The surface that the binder covered on coenzyme PQQ synthesis protein D had two adjoining parts. One was a set of strands bearing exposed tyrosines and backbone groups free to form hydrogen bonds. The other was a helical region where leucines lay among polar and charged side chains. The binder was a nanobody of 117 residues, numbered here sequentially along the chain, as is the target, rather than by an antibody scheme.

Target sequence: MDNQKIYLKNPSVVCTELEDGAVLLNLDTKYYYSLNETGLRIWQIMDECRSSLEVAERLANEYEVSVERARESVERLIGELEKEGLIITKKGGD

Starting binder sequence: QLQLVESGGGLVQAGGSMRLSCAASGSVSSRVAGWHRQAPGKQRELVAAIIGGRTLYDDSVKGRFTISRDNTKNTVYLQMNSLKVEDTAVYYCARHSMSGELGPPYWGQGTQVTVSS

Predicted starting complex, target first:
């Protein structure tokens, strides 16, 4: 369980909200990625929470699903965001 | 099952015009689409994109290229005017599905555009 990871958004990434989700554009690479409505909500919660577990708990409450199911979605999205360079992760208690 | 059909490429003289098309069969966003290109020995680069109500263009094509869409045909276009030899590349359509929490674009097969001097 990696509830101690700290996630920082890449400052070169711009989020443009749409009716059905959003687009993340990396201004340095010029690659862009879609977020569905759930992905956008997770992206937004990451501004307010410092750990994947806290994000999952918030999401589980808002969507009325188990924390386990929310955690699966959150951890998958965070992994993909890190893989694509859209966020930066650190370990420890910052 | 998403399929993308790109068309419109080929050989053109410098100063000429060409229009590329990218029709999607399947569920794609009506608000997000783009074109990238890859010249020989170069990395793939963004040419133009529609993101919601905004259009974005690489500086090298501003004023010459126009991206547009026809949502009734599920098709995205790239109108290329005042073509230069350095525009020679394989052009790739980029479409998006909003079904995943995070999604990279779905790419077309690539369409060769060759601009002769």
């Amino acid at each position: 369980m990696d509830n101690q990871k700290i996630y920082l958004k890449n400052p070169s990434v711009v989020c443009t909200e749409l009716e059905d989700g959003a687009v993340l554009l990396n201004l340095d690479t010029k690659y862009y990625y879609s977020l569905n409505e759930t992905g956008l909500r997770i992206w937004q919660i990451m501004d307010e929470c410092r750990s994947s577990l806290e994000v999952a708990e918030r999401l589980a409450n808002e969507y009325e699903v188990s924390v386990e199911r929310a955690r699966e979605s959150v951890e998958r999205l965070i992994g993909e965001l890190e893989k694509e360079g859209l966020i930066i992760t650190k370990k420890g208690g910052d | 099952q998403l399929q993308l059909v790109e068309s419109g490429g080929g050989l053109v003289q410098a100063g000429g015009s060409m229009r590329l098309s990218c029709a999607a069969s399947g569920s794609v966003s009506s608000r997000v689409a783009g074109w990238h290109r890859q010249a020989p020995g170069k990395q793939r680069e963004l040419v133009a994109a529609i993101i919601g109500g905004r259009t974005l263009y690489d500086d090298s094509v501003k004023g010459r290229f126009t991206i547009s869409r026809d949502n009734t045909k599920n098709t995205v276009y790239l109108q290329m005017n005042s073509l230069k030899v350095e525009d020679t590349a394989v052009y790739y359509c980029a479409r998006h599905s909003m079904s995943g929490e995070l999604g990279p674009p779905y790419w077309g097969q690539g369409t060769q555009v060759t601009v002769s001097s």

At the outset, the binder's CDR1, CDR2 and neighboring framework lay over the strands, around the target's V23 and Y32. CDR3 ran along the target from Y32 to N36 and reached across to the helices. All structures and effects on binding described here were computed, and none was measured.

The first step was S97G, which removed the side chain of a CDR3 serine that had no lasting contact with the target. Taken on its own, the mutation appeared to disfavor binding in the prediction. The variant could not be placed reliably on the target, so no contacts were available to explain the result. Glycine allows a backbone many more conformations, and it may have loosened the loop. The starting design was kept.

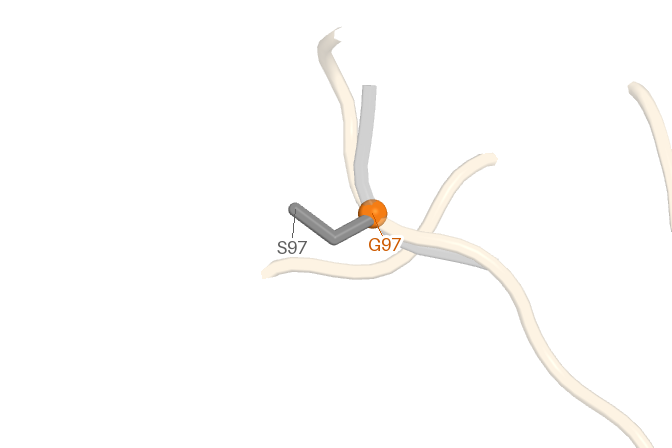
S97G is shown on the earlier design's pose, with the old side chain in gray and the new residue in orange; target residues, blue in the close-ups, are here too distant to be drawn. Here and below, any dashes link polar atoms that lie close in one sampled model; some don't hold up in repeat predictions, and the text doesn't count them.

The next step, V32W+H96S, changed binder residues that both rested against the target's Y32. V32 in CDR1 also touched the target's V23, and H96 in CDR3 touched its Y33 and S34. Owing to these mutations, the modelled complex weakened, and no dependable pose emerged. Tryptophan may have crowded the space that valine filled, or serine may have been too small to replace the histidine's packing. The effects could not be separated, and neither mutation was retained.

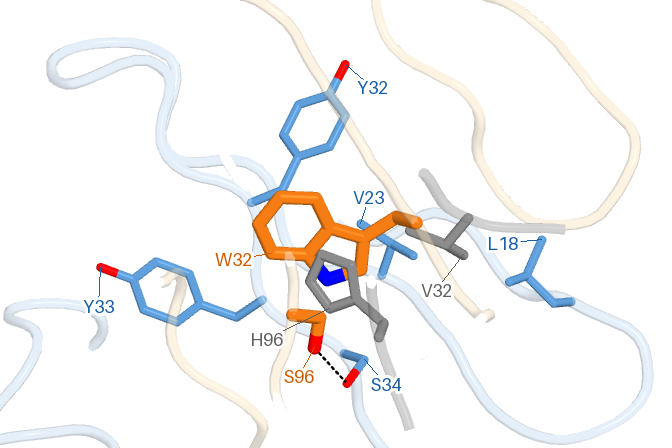
V32W+H96S is shown with the target's L18, V23, Y32, Y33 and S34.

G100T added a side chain to a CDR3 glycine whose backbone was hydrogen bonded to the target's N36. By prediction, it likely made the nanobody a tighter binder than the starting design. Threonine kept those bonds and added no contact, while the binder's M98 left the target's G21 and its S99 lost a bond to N36. The contacts therefore did not explain the gain, although a residue less flexible than glycine might have steadied the loop. This variant became the best design so far.

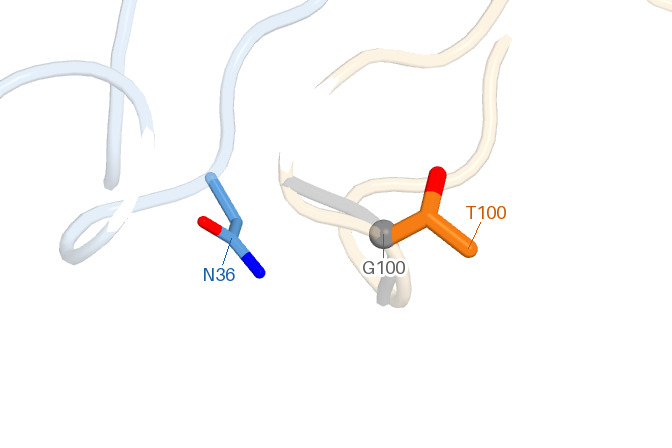
G100T is shown beside the target's N36.

T100G+E101S restored that glycine and shortened its neighbor. The binder's E101 had paired its backbone with that of the target's N36, leaned on T38 and G39, and formed a salt bridge with R76. Introduced into the binder, the pair gave a predicted affinity that was compromised, and the variant's position on the target became uncertain. Undoing the previous gain probably contributed, so the cost of the serine itself was unknown. The binder kept T100 and E101.

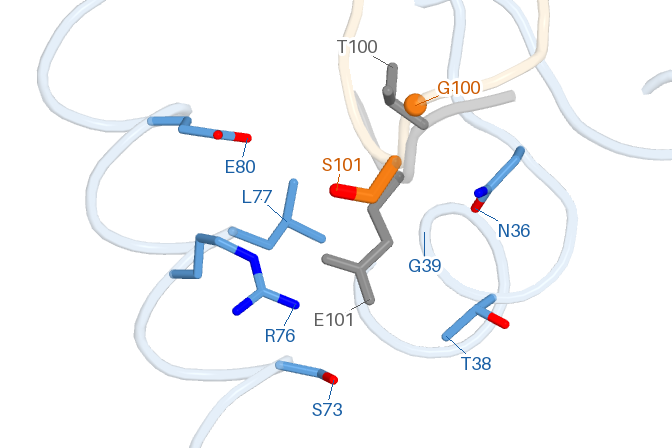
T100G+E101S is shown among target residues including N36, T38, G39 and R76.

P105I replaced a CDR3 proline that only grazed the target's Y32. Edited in this way, the binder was expected to bind less strongly. Isoleucine settled against the target's Y33, and packing was gained elsewhere on its Y32 and L77. However, the binder's H96 lost contact with Y33, and its T100 and G103 lost some hydrogen bonding to the target's N36 and S34, respectively. The proline ring may have held CDR3 in a shape suited to the strand, and it stayed in the design.

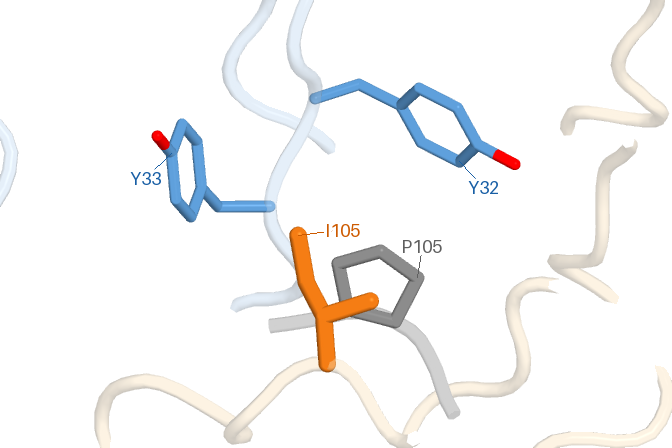
P105I is shown with the target's Y32 and Y33.

R54Q removed a positive charge from CDR2, where the arginine made only glancing contact with the target's T16. Following this mutation, computed binding was essentially unaltered. Glutamine found no regular partner on the target, which suggested that this peripheral position contributed little with either side chain. The design carrying G100T alone remained the best so far.

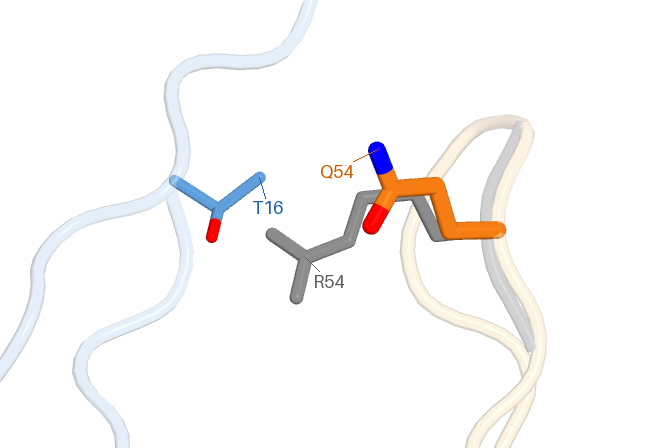
R54Q is shown near the target's T16.

S99E+T100K placed opposite charges side by side in CDR3. The binder's S99 had scarcely reached the target's N36, whereas T100 had bonded to it through the backbone. Taken together, the mutations appeared to favor binding in the prediction. E99 remained marginal, K100 kept a backbone hydrogen bond to the target's N36 but lost the pairing between the two backbones, and the binder's E101 gained contact with the target's L77. Neither new charge formed a salt bridge with the target, so the benefit may have come through loop shape and could not be assigned to either mutation. Both were carried forward.

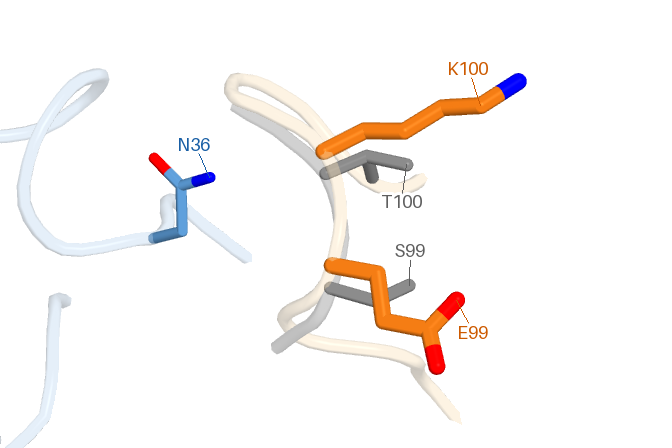
S99E+T100K is shown beside the target's N36.

H96N changed the binder histidine that lay against the target's Y32, Y33 and S34. Owing to this mutation, the modelled complex strengthened. Asparagine stayed against Y32 and S34 and gave up Y33, so added contact was not the explanation. A compact amide may have fitted beside the strand more comfortably than a ring, while offering more reach than the serine tried earlier alongside V32W. N96 joined the best design so far.

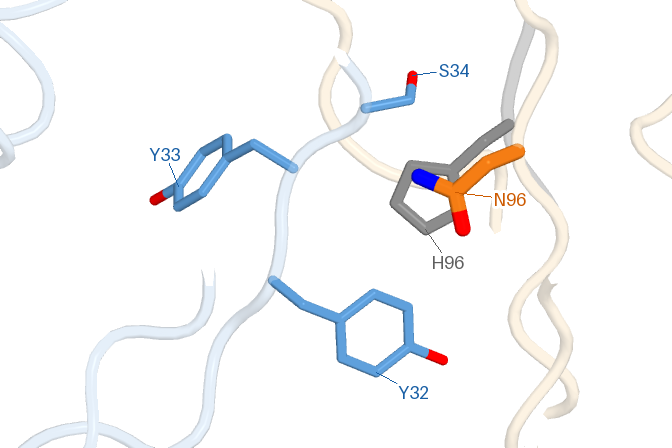
H96N is shown with the target's Y32, Y33 and S34.

G34F+I51Q altered CDR1 and CDR2 together. The backbone of the binder's G34 had been hydrogen bonded to the target's Y32, and I51 had rested on the target's T16 and V23. The pair was predicted to make the nanobody a much looser binder than the best design so far, and no trustworthy pose was obtained. A phenyl ring might have taken the room needed by the target's tyrosine, while glutamine put a polar group at a largely nonpolar contact. Either could have been responsible, and both were discarded.

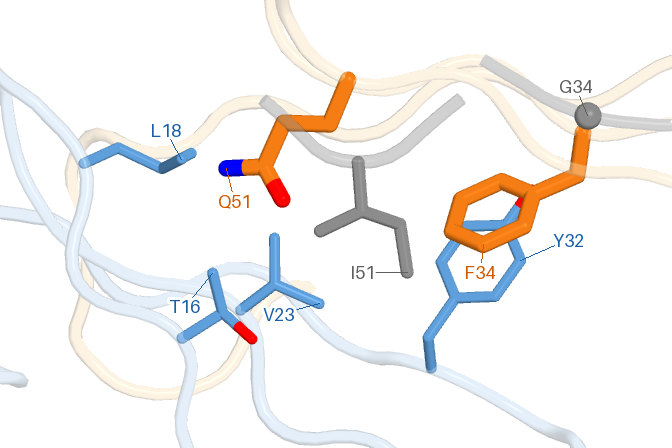
G34F+I51Q is shown on the earlier design's pose with the target's T16, L18, V23 and Y32.

R31I+E101H replaced two charged binder residues. R31 in CDR1, initially salt bridged to the target's E19, by now lay against its L18. E101 contacted the target's N36, T38, G39 and L77 and held the salt bridge to R76. Introduced together, the mutations lowered the predicted affinity. Isoleucine touched the target's L18 and V23, and histidine kept most of the glutamate's partners, bonding further to N36 but losing R76. The added contacts may not have repaid the lost charge interaction, though neither mutation was tested alone. The pair was set aside.

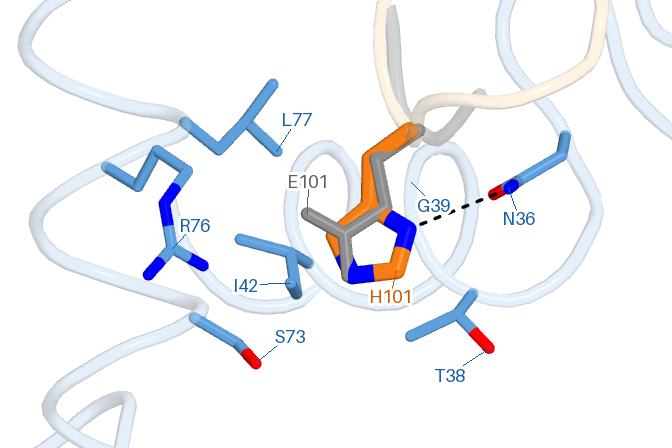
E101H is shown among target residues including N36, T38, G39, R76 and L77.

I51N returned to the CDR2 isoleucine that covered the target's T16 and V23, this time as a single mutation. With this change, the binder was expected to bind far less strongly. Asparagine lay instead against the target's L18 and E19, bonding to the backbone of E19. The binder's V32 lost its hold on the target's V23 and Y32, and its G34 lost the bond to that tyrosine. The hydrophobic isoleucine thus seemed to keep CDR1 seated as well as CDR2, and it was retained.

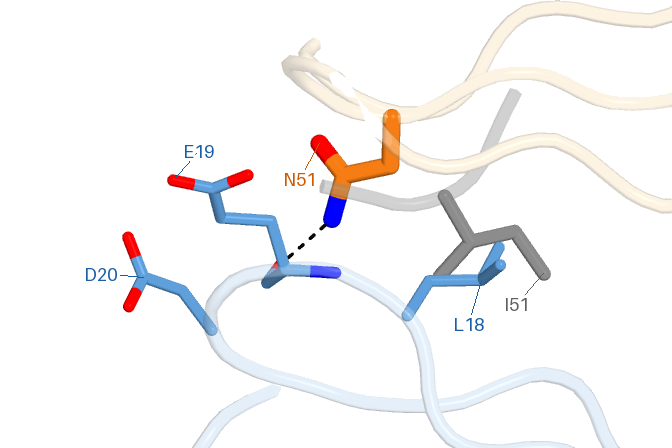
I51N is shown with the earlier binder laid onto the new pose, near the target's L18, E19 and D20.

L102N exchanged a CDR3 leucine for a polar residue of similar size. The leucine had nestled between strand and helix, among the target's Y33, L35, L77, E80, L81 and L86. Following the mutation, predicted binding was reduced. Asparagine kept Y33, L35 and L77 and bonded to the backbone of the target's N36, but lost the other partners. The binder's S97 and M98 also let go of the target's S34, although its R31 gained polar contacts with the target's D20 and S34. These new bonds probably could not offset placing an amide in a hydrophobic pocket. Leucine was kept.

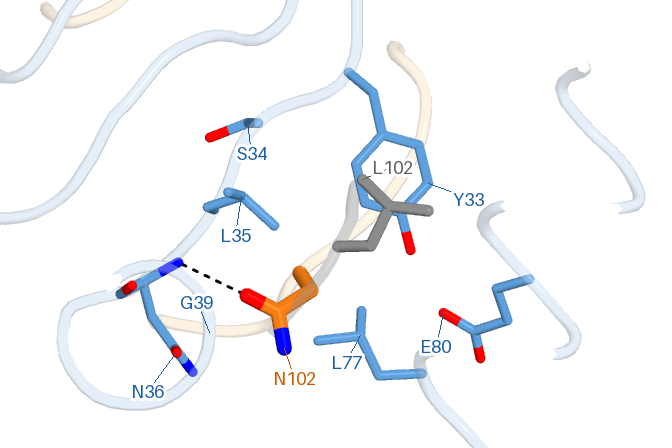
L102N is shown among target residues including Y33, L35, N36, L77 and E80.

G52L+L102Y enlarged the same pocket residue together with a CDR2 glycine that just brushed the target's L18. Taken as a pair, the mutations appeared to disfavor binding strongly in the prediction, and the variant had no well defined pose. Tyrosine may have been too large or too polar for the pocket, or leucine may have distorted a CDR2 turn that depended on glycine. The step could not distinguish these possibilities, and the best design so far was unchanged.

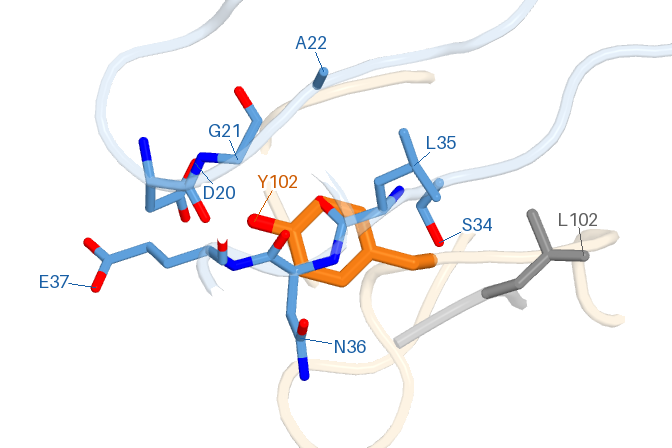
L102Y is shown on the earlier design's pose with target residues including D20, A22, S34, L35 and N36.

E101D kept the charge but shortened the binder side chain that touched the target's T38, G39 and L77 and paired with R76. Owing to this mutation, the complex was predicted to weaken. Aspartate preserved the salt bridge, the contact with L77 and the backbone bond to the target's N36. However, it no longer reached T38 and G39, and its charge sat close to the target's E80. Lost packing and repulsion between the acids were plausible causes, and the mutation was not adopted.

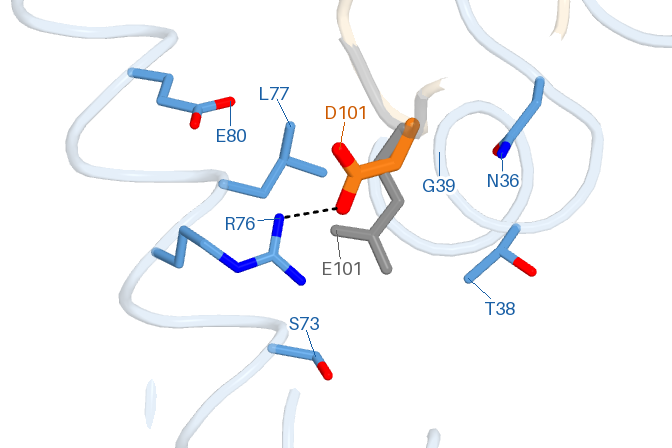
E101D is shown among target residues including T38, G39, R76, L77 and E80.

R31G removed the CDR1 side chain that lay on the target's L18. By prediction, it likely made the nanobody a tighter binder than the best design so far. Glycine hardly touched L18, and the only contact gained was between the binder's M98 and the target's N36. This left the result largely unexplained, though the long arginine may have cost more to accommodate than its packing returned. G31 was carried forward.

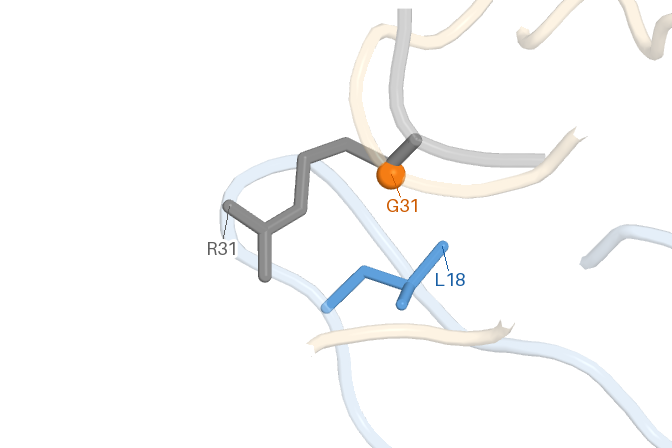
R31G is shown beside the target's L18.

E101K+G103N reversed one CDR3 charge and added a side chain nearby. The binder's E101 had lain on the target's T38 and G39, bonded to the N36 backbone and paired with R76, while G103 had bonded through its backbone to the target's S34. Introduced into the binder, the pair gave a predicted affinity that was improved. Lysine lost the salt bridge but kept the other contacts, extended to the target's I42 and L77, and hydrogen bonded to S73. Asparagine preserved the backbone pairing with the target's S34 and bonded to it through its side chain as well. The binder's W107 also came against the target's Y31. Either the longer reach of lysine or the new bonds of asparagine could have supplied the gain, and both were kept.

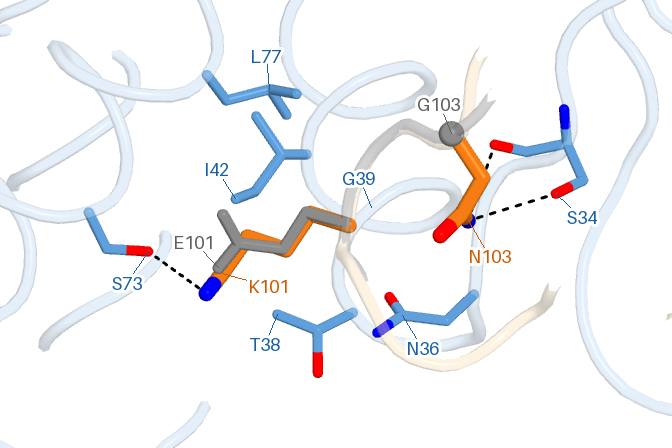
E101K+G103N is shown with the target's S34, N36, T38, G39, I42, S73 and L77.

The best design overall therefore carried R31G+H96N+S99E+T100K+E101K+G103N. It was predicted to bind far better than the starting nanobody, and its interface was modelled with confidence.

Final binder sequence: QLQLVESGGGLVQAGGSMRLSCAASGSVSSGVAGWHRQAPGKQRELVAAIIGGRTLYDDSVKGRFTISRDNTKNTVYLQMNSLKVEDTAVYYCARNSMEKKLNPPYWGQGTQVTVSS

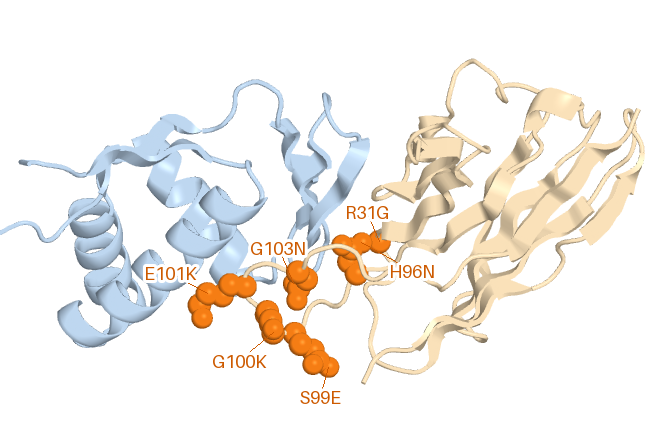
The whole final complex is shown with the target in pale blue, the binder in pale orange and the side chains that differ from the start as orange spheres.

Over the target's strands, the predictions favored a binder that enclosed Y32 and covered V23 with modestly sized residues. The binder's hydrophobic I51 had the clearest support, with V32, G34 and H36 lying around the tyrosine. Asparagine was preferred to histidine at binder position 96, where it finally bonded to that tyrosine's backbone. Toward the helices, the predictions favored leucine at 102 in the hydrophobic pocket, flanked by a CDR3 backbone bonded to the target's S34 and N36. A long side chain suited 101, with lysine there and asparagine at 103 the best combination tried, so the salt bridge to the target's R76 was dispensable in that setting.

The predictions also favored glycine at binder position 31 and threonine over glycine at 100, with the pair E99 and K100 better still. They argued against asparagine at 51 or 102, a short acid at 101, and replacements at S97 and P105 that might disturb the shape of CDR3. Bulky residues at 32, 34, 52 and 102 were suspect as well, although each was tried only alongside another mutation.